The target was the stage 0 sporulation protein A homolog from Bacillota, possibly a single domain of it: MEVIYSILFVDDEINVLNSLKRGVREESYKTFFALSGKEALEILEREEINVIITDAGMPEMNGLTLLNIVKKKYPHIVRMMLSGDSGMPQIGDSIKIGDVFKVINKPWKLEDELKVSIKEAIKYYKQQIK

The starting binder was an antibody Fv: VH: EVQLVESGGGLVKPGGSLKLSCAASGFTFSDFDMSWVRQTPEKRLEWVATINDEGSSTYYPDSVKGRFTISRDNAKNSLYLQMSSLRSEDTAMYYCARLLLGPLSSYLMDYWGQGTSVTVSS VL: EIVLTQSPALMAASPGEKVTITCSVSLSIAPYNFFWYQQKSETSPKPWIYGASNRVSGVPVRFSGSGSGTSYSLTISSMEAEDAATYYCQQHYGGISTFGGGTKLEIK

Computed backbone of the complex, before any changes:
């Protein structure tokens, strides 16, 4: 039996989430969508999520704050961030190694960057578990 | 336990061909990228080839590109290196290595086999 | 075209001495793409340090790694006989790998 992996996308812009939903419709993984960090945490309490992908700049609870909570409460969930600013600091400037698996700068290409990165995140998840 | 066992090495004349195999056990082979690395008689380590977990992407240094082909059979838990147009500088101990994916798409060669010896001599 | 240059190529140290091995990289790289391997006579290389500064499980605490950009080092705080080996630095990025020439460390 094939294992079905679950991906949680978090972005405060509904148009971004709708675009992502259309773009990953034919992928083999199950997808969940949240409009805020608070909604994401509620989903995490109810669903088995393997990878979380969050926008960096969200009102009230930004992406880094969300991922720090996820790191403490759900350490096996693979954490990724999407940045809307191509000048966003790299690992070693303001995001420490181990805080996130990967940061993807916008604008990103669905086939070349996001889908490849999700495959890598799932591969990383599998390598962490027995 | 993770095990990687290379085979197929031997003595071959310049211009000849040889196919190396690496049998993997103790882990889910299809979840890992794999590499071949060789060690020359001078004890230099030289990366030879990399293949991703699905077998869809391969990478080679210029020194072997066009002469060597890495492949895998995930159903048989096996990695291969087809070598052709062999030269004396290809004389080395050939290791297969498992690539453990870490943060930021970094890869550690976390397990190496014992190696198989290839000698290219007239 | 990344070249890794290790220094020294050969050295010896007495038990208890501090040992430092260096690796220069021809182009600036990120530390998380930088690794050290240990190889003892008649055996295959073993992973030793990953991400420039993180010990692989089972590596004694007397080993430490540091560096960034073009300059990296491996330090043994107090040499022990079992540390005699050849040490290789490595970078790996995008499926492509390059090794340093090795540093053979002998016990006096």
């Amino acid at each position: 039996m094939e294992v079905i992996y679950s991906i949680l996308f978090v972005d405060d812009e509904i148009n971004v989430l709708n675009s992502l939903k259309r773009g990953v419709r034919e992928e083999s993984y199950k997808t969940f969508f949240a409009l805020s960090g608070k909604e994401a945490l509620e989903i995490l309490e109810r669903e088995e999520i393997n990878v979380i992908i969050t926008d960096a700049g969200m009102p009230e609870m930004n992406g880094l704050t969300l991922l720090n909570i996820v790191k403490k409460k759900y350490p096996h969930i693979v954490r990724m961030m999407l940045s809307g600013d191509s000048g966003m600091p790299q690992i070693g400037d303001s995001i420490k190694i181990g805080d996130v698996f990967k940061v993807i700068n916008k604008p990103w290409k669905l086939e070349d960057e996001l889908k490849v990165s999700i495959k890598e995140a799932i591969k990383y998840y599998k390598q962490q578990i027995k | 336990e993770v095990q990687l066992v290379e085979s197929g090495g031997g003595l071959v004349k310049p211009g000849g061909s040889l196919k190396l195999s690496c049998a993997a056990s103790g882990f889910t082979f299809s979840d890992f990228d794999m590499s071949w690395v060789r060690q020359t008689p001078e004890k230099r380590l030289e990366w030879v080839a990399t293949i991703n977990d699905e077998g869809s992407s391969t990478y080679y240094p210029d020194s072997v590109k066009g002469r060597f082909t890495i492949s895998r059979d995930n159903a048989k838990n096996s990695l291969y290196l087809q070598m052709s147009s062999l030269r004396s500088e290809d004389t080395a101990m050939y290791y297969c290595a498992r690539l453990l994916l870490g943060p930021l798409s970094s890869y550690l060669m976390d397990y190496w086999g014992q190696g198989t010896s290839v000698t290219v001599s007239s | 075209e990344i070249v890794l240059t290790q220094s020294p190529a050969l050295m010896a140290a007495s038990p208890g001495e501090k040992v430092t091995i260096t690796c220069s990289v021809s182009l600036s790289i990120a530390p998380y793409n930088f690794f050290w391997y240990q190889q003892k006579s008649e055996t295959s290389p073993k992973p030793w340090i990953y991400g420039a500064s993180n010990r692989v499980s089972g590596v004694p605490v007397r080993f430490s790694g540091s560096g960034s950009g073009t300059s990296y080092s491996l330090t043994i705080s107090s040499m022990e006989a079992e540390d005699a080996a050849t040490y290789y630095c490595q970078q790996h990025y995008g499926g492509i790998s390059t090794f340093g020439g090795g540093t053979k460390l002998e016990i006096k």

The site combined a helical stretch of the target (E120, K123, Y124, K126, Q127, Q128), strand residues K102 and V103, and largely nonpolar loop residues (I91, G92, I97, G98, V100, F101). Binder residues are marked HC for heavy chain or LC for light chain and are numbered sequentially along each, while unmarked residues belong to the target. Every structure and binding effect described here was predicted by computation, and none was measured. Each design was compared with the baseline, the best design up to that point.

Design 1 combined HC D31W in CDR-H1 with HC L101Y in CDR-H3, and it ranked lower than the starting antibody. The model could not place either antibody reliably on the target, so no contacts explained the cost of this aromatic pair.

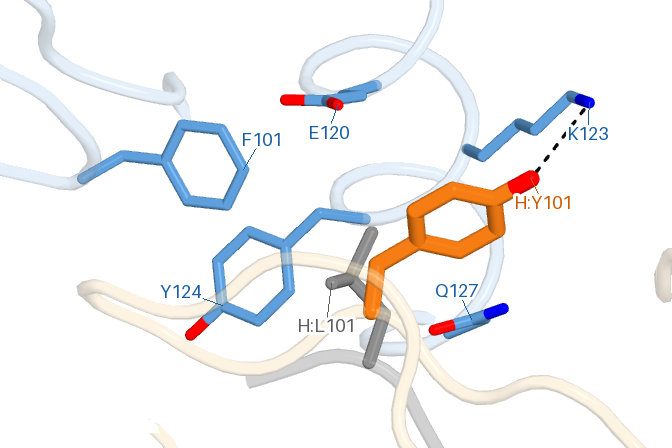
HC L101Y is shown with target F101, E120, K123, Y124 and Q127, with the old side chain gray, the new one orange and target residues blue. Each close-up shows one of several predicted models, with close polar atoms joined by dashes; the text follows the consensus of the predictions, so the two can differ.

Design 2, HC D53Y in CDR-H2, was predicted to be deleterious. It exchanged a short, negative side chain for a bulky, neutral ring, but the binding geometry was uncertain both before and after.

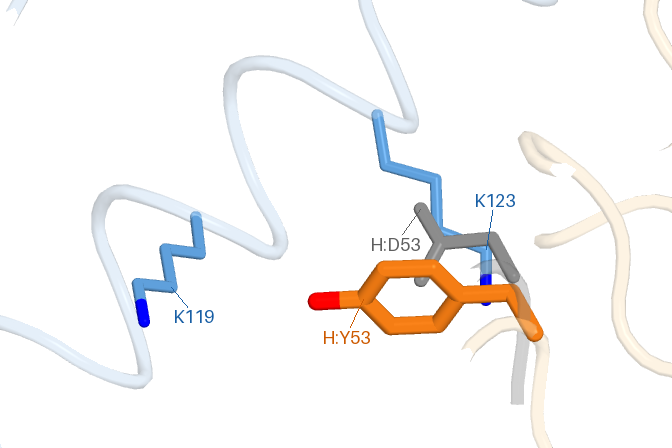
HC D53Y is shown with target K119 and K123.

Design 3 carried HC L101Y alone and was less likely to bind, by the model. Again no dependable pose emerged. Tyrosine here was thus unfavorable by itself, which left the effect of HC D31W in design 1 unresolved.

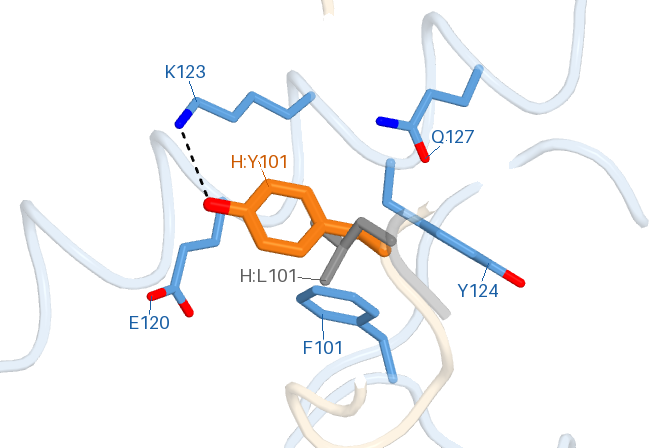
HC L101Y appears among target F101, E120, K123, Y124 and Q127.

Design 4 introduced HC D31Y, which was predicted to boost binding greatly, and it became the baseline. The antibody now took a well-defined position, with HC Y31 lying against K126 and making a backbone hydrogen bond to Q127. Aspartate might seem the natural partner for lysine, but lysine also has a long hydrocarbon stem. A ring resting on that stem plausibly helped to settle the loop.

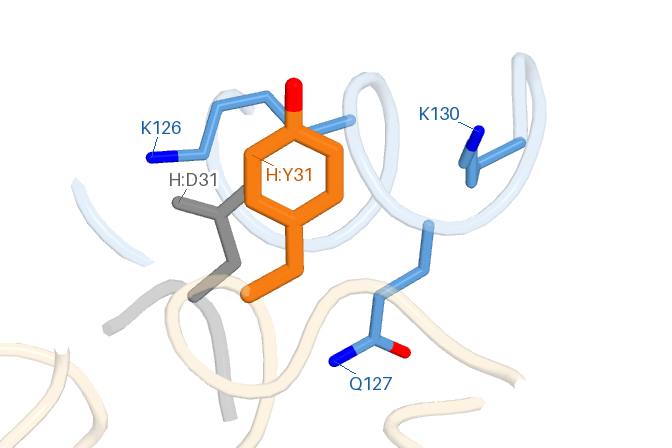
HC D31Y is shown with target K126, Q127 and K130.

Design 5, HC D33I in CDR-H1, ranked far lower. In the baseline, HC D33 formed a salt bridge with K123, whereas with isoleucine the model no longer settled on a pose. A hydrocarbon side chain cannot balance the charge of lysine, so the mutation probably removed an anchor.

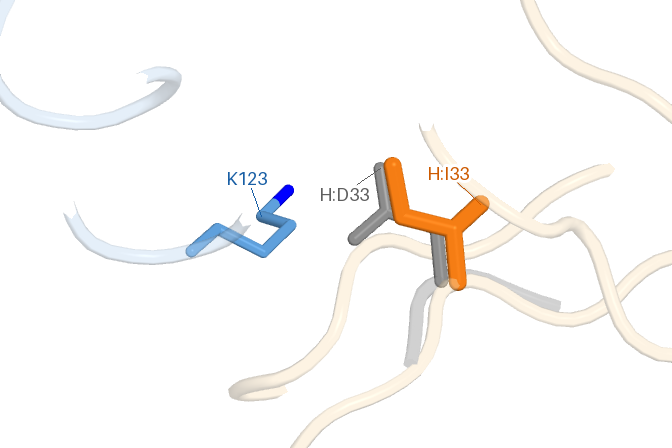
HC D33I is shown with target K123.

Design 6 paired HC S105D with HC Y107D in CDR-H3 and was predicted to be strongly deleterious. HC S105 had made hydrogen bonds to K102 and E120, and HC Y107 to K123. Afterward the placement became unreliable. Added negative charge near E120 may have been repelled, although the two mutations were not separated.

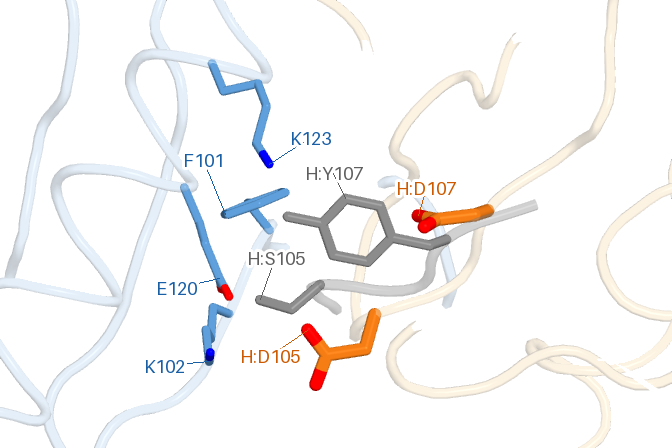
HC S105D and HC Y107D appear with target F101, K102, E120 and K123.

Design 7, with HC S105G and LC N54T, was predicted to diminish binding. Lacking a hydroxyl, HC G105 lost the hydrogen bonds to K102 and E120 and only grazed F101 and E120. LC position 54, in CDR-L2, made no consistent target contact as either residue, so losing the serine was the likelier cause.

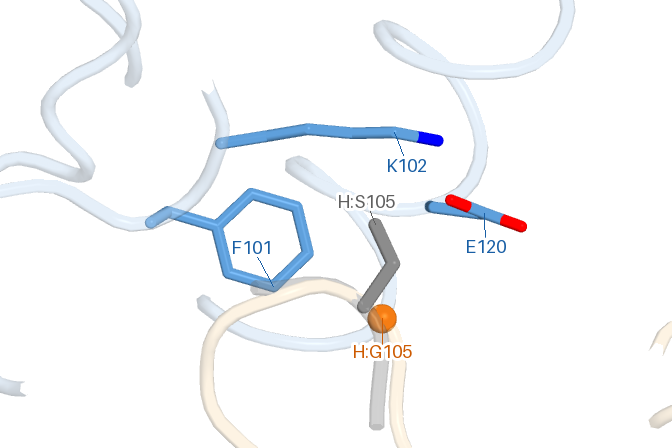
HC S105G is shown with target F101, K102 and E120.

Design 8 combined HC F32L in CDR-H1 with HC L99W in CDR-H3, and the model judged it much less likely to bind. HC F32 had rested against Q127, which HC L99 just brushed, and the mutant had no trustworthy pose. Shrinking one side chain while enlarging the other may have spoiled the fit around this glutamine.

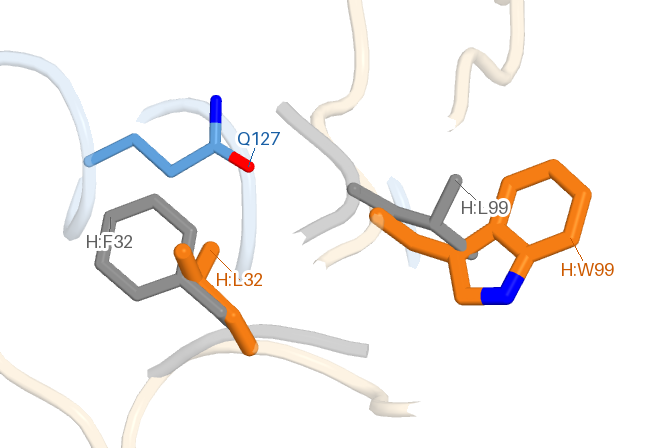
HC F32L and HC L99W are shown with target Q127.

Design 9, HC D53I, ranked lower. The aspartate had both packed against K123 and formed a salt bridge with it, and isoleucine kept only the packing. Together with the tyrosine in design 2, this suggested that the position needed negative charge more than bulk.

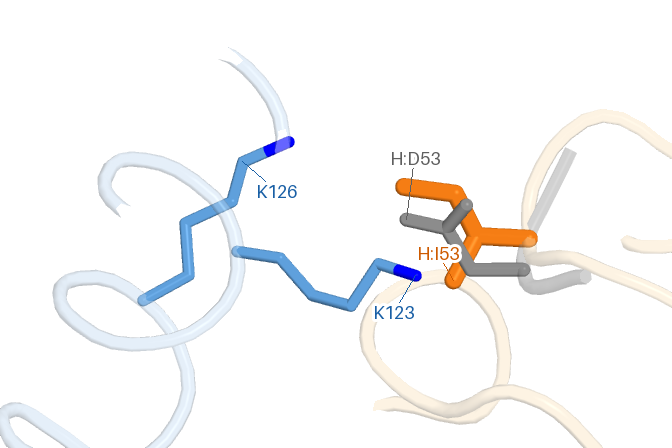
HC D53I appears with target K123 and K126.

Design 10 carried HC Y31G and HC D33W, which together were predicted to diminish binding sharply. They removed the ring lying on K126 and a carboxylate paired with K123, and the complex could no longer be modelled with confidence. Design 5 suggested that losing HC D33 might have been enough.

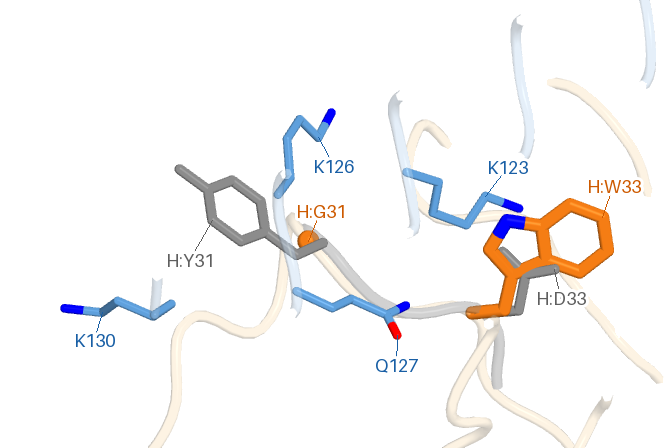
HC Y31G and HC D33W are laid onto the earlier design's pose, with target K123, K126, Q127 and K130.

Design 11, HC L104E in CDR-H3, was predicted to be beneficial and became the baseline, retaining HC Y31. Leucine had packed against I91 and I97 and shared a backbone-to-backbone hydrogen bond with F101. Glutamate kept that bond and the I91 contact, traded I97 for K102, and added a hydrogen bond to the backbone of V103. It probably suited this border between nonpolar loop and strand because its methylene groups could still pack while its tip accepted a hydrogen bond.

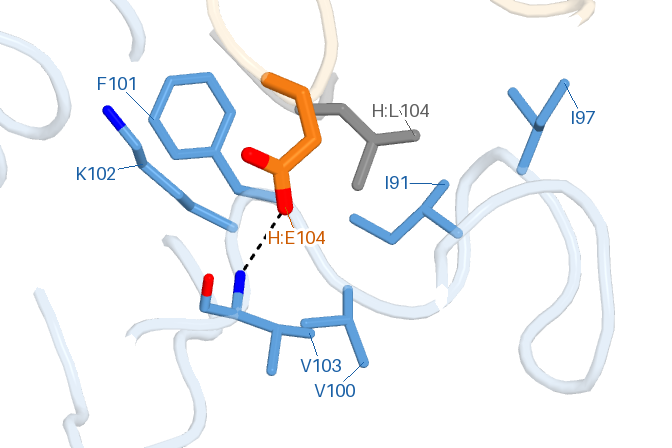
HC L104E is shown with target I91, I97, V100, F101, K102 and V103.

Design 12, HC G102L in CDR-H3, was predicted to be neutral and was not kept. Glycine and leucine alike made only glancing contact with F101 and Y124. Neighboring HC P103 gained packing against both, but this extra contact did not translate into a better rank.

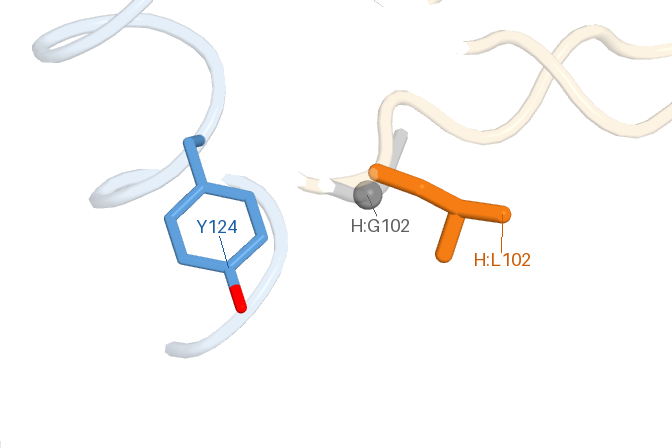
HC G102L is shown with target Y124.

Design 13, HC S57K in CDR-H2, left the ranking essentially unchanged, and the baseline stood. Neither serine nor lysine engaged the target steadily, so the new charge presumably lay too far away to matter.

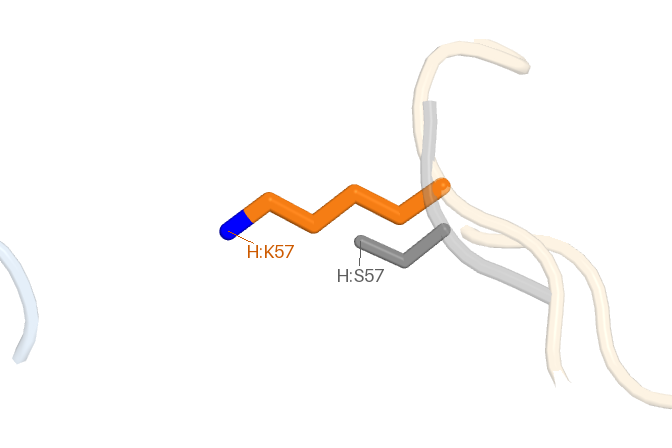
HC S57K is shown with no target residue near enough to be drawn.

Design 14 joined HC Y31S to HC E54S in CDR-H2 and was less likely to bind, by the model. HC S31 only skimmed K123 and K126, without the packing and the Q127 hydrogen bond seen with tyrosine. HC S54 lost a salt bridge to K119 and found no lasting replacement. Either loss could have contributed.

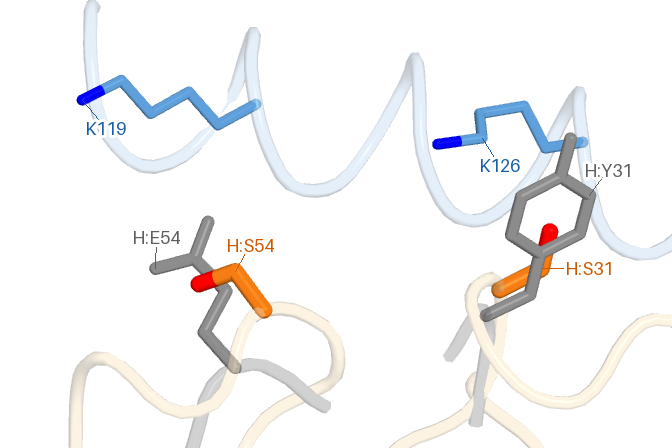
HC Y31S and HC E54S appear with target K119 and K126.

Design 15, HC E104A with HC S105N, ranked much lower. HC A104 kept only the backbone bond to F101, giving up I91, K102 and V103. HC N105 lost the serine's hydrogen bond to E120 and sat loosely by K102 and E120. New packing of HC P103 against F101 did not compensate. Side-chain reach and geometry therefore seemed important at this pair of positions.

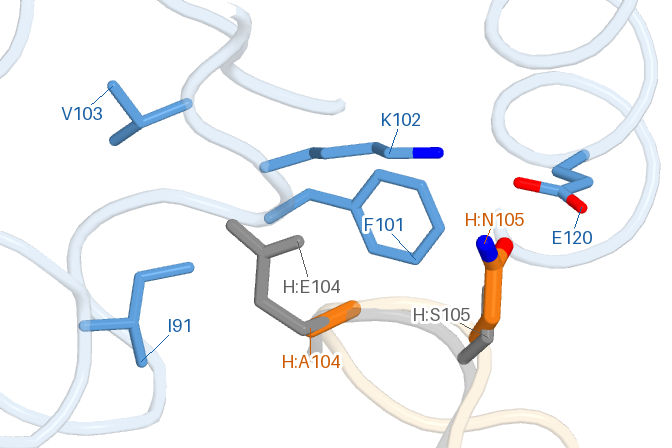
HC E104A and HC S105N are shown with target I91, F101, K102, V103 and E120.

Design 16 combined HC Y107R with LC P31T in CDR-L1, was predicted to boost binding, and became the baseline. In the preceding baseline, HC Y107 had only light contact with K123. Arginine formed a salt bridge with E120, although it also brought positive charge near K123. LC T31 just reached G92, where proline had made no stable contact. Meanwhile HC L101 gained packing with Q127 and lost it with F101 and E120. The salt bridge was a plausible source of the gain, consistent with the poor showing of aspartate here in design 6, but neither mutation was tried alone.

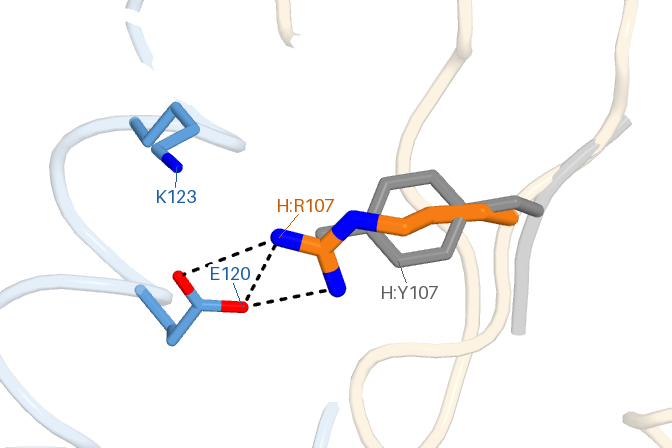
HC Y107R is shown with target E120 and K123.

The best design overall was design 16, carrying HC D31Y, HC L104E, HC Y107R and LC P31T. It ranked far higher than the start and had a confidently predicted interface.

Its sequence was: VH: EVQLVESGGGLVKPGGSLKLSCAASGFTFSYFDMSWVRQTPEKRLEWVATINDEGSSTYYPDSVKGRFTISRDNAKNSLYLQMSSLRSEDTAMYYCARLLLGPESSRLMDYWGQGTSVTVSS VL: EIVLTQSPALMAASPGEKVTITCSVSLSIATYNFFWYQQKSETSPKPWIYGASNRVSGVPVRFSGSGSGTSYSLTISSMEAEDAATYYCQQHYGGISTFGGGTKLEIK

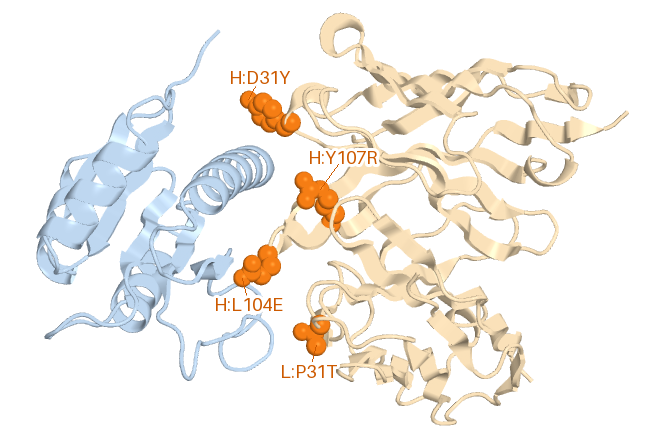
The whole final complex is shown with the target pale blue, the binder pale orange and the side chains that differ from the start as orange spheres.

Along the target helix, the predictions favored packing and matched charges. Tyrosine at HC 31, against K126, gave the largest single gain. Aspartates at HC 33 and HC 53 paired with K123, while HC F32, HC L100 and HC L101 gathered around Q127, with HC L101 also covering K123 and Y124. Arginine at HC 107 offered a partner for E120, though it was favored only in company with LC T31.

Toward the strand and loops, the model preferred glutamate at HC 104 to reach I91, K102 and the V103 backbone, and a small hydroxyl side chain at HC 105 to link K102 and E120. HC P103 covered I91 and I97, with LC Y32 also against I91. The predictions argued against hydrophobic replacements for the aspartates facing K123 and against tyrosine at HC 101. On the less certain evidence of paired mutations, they also discouraged acids at HC 105 and HC 107, small residues at HC 31 or HC 104, loss of the HC S105 hydroxyl, and rearranging the bulk around Q127.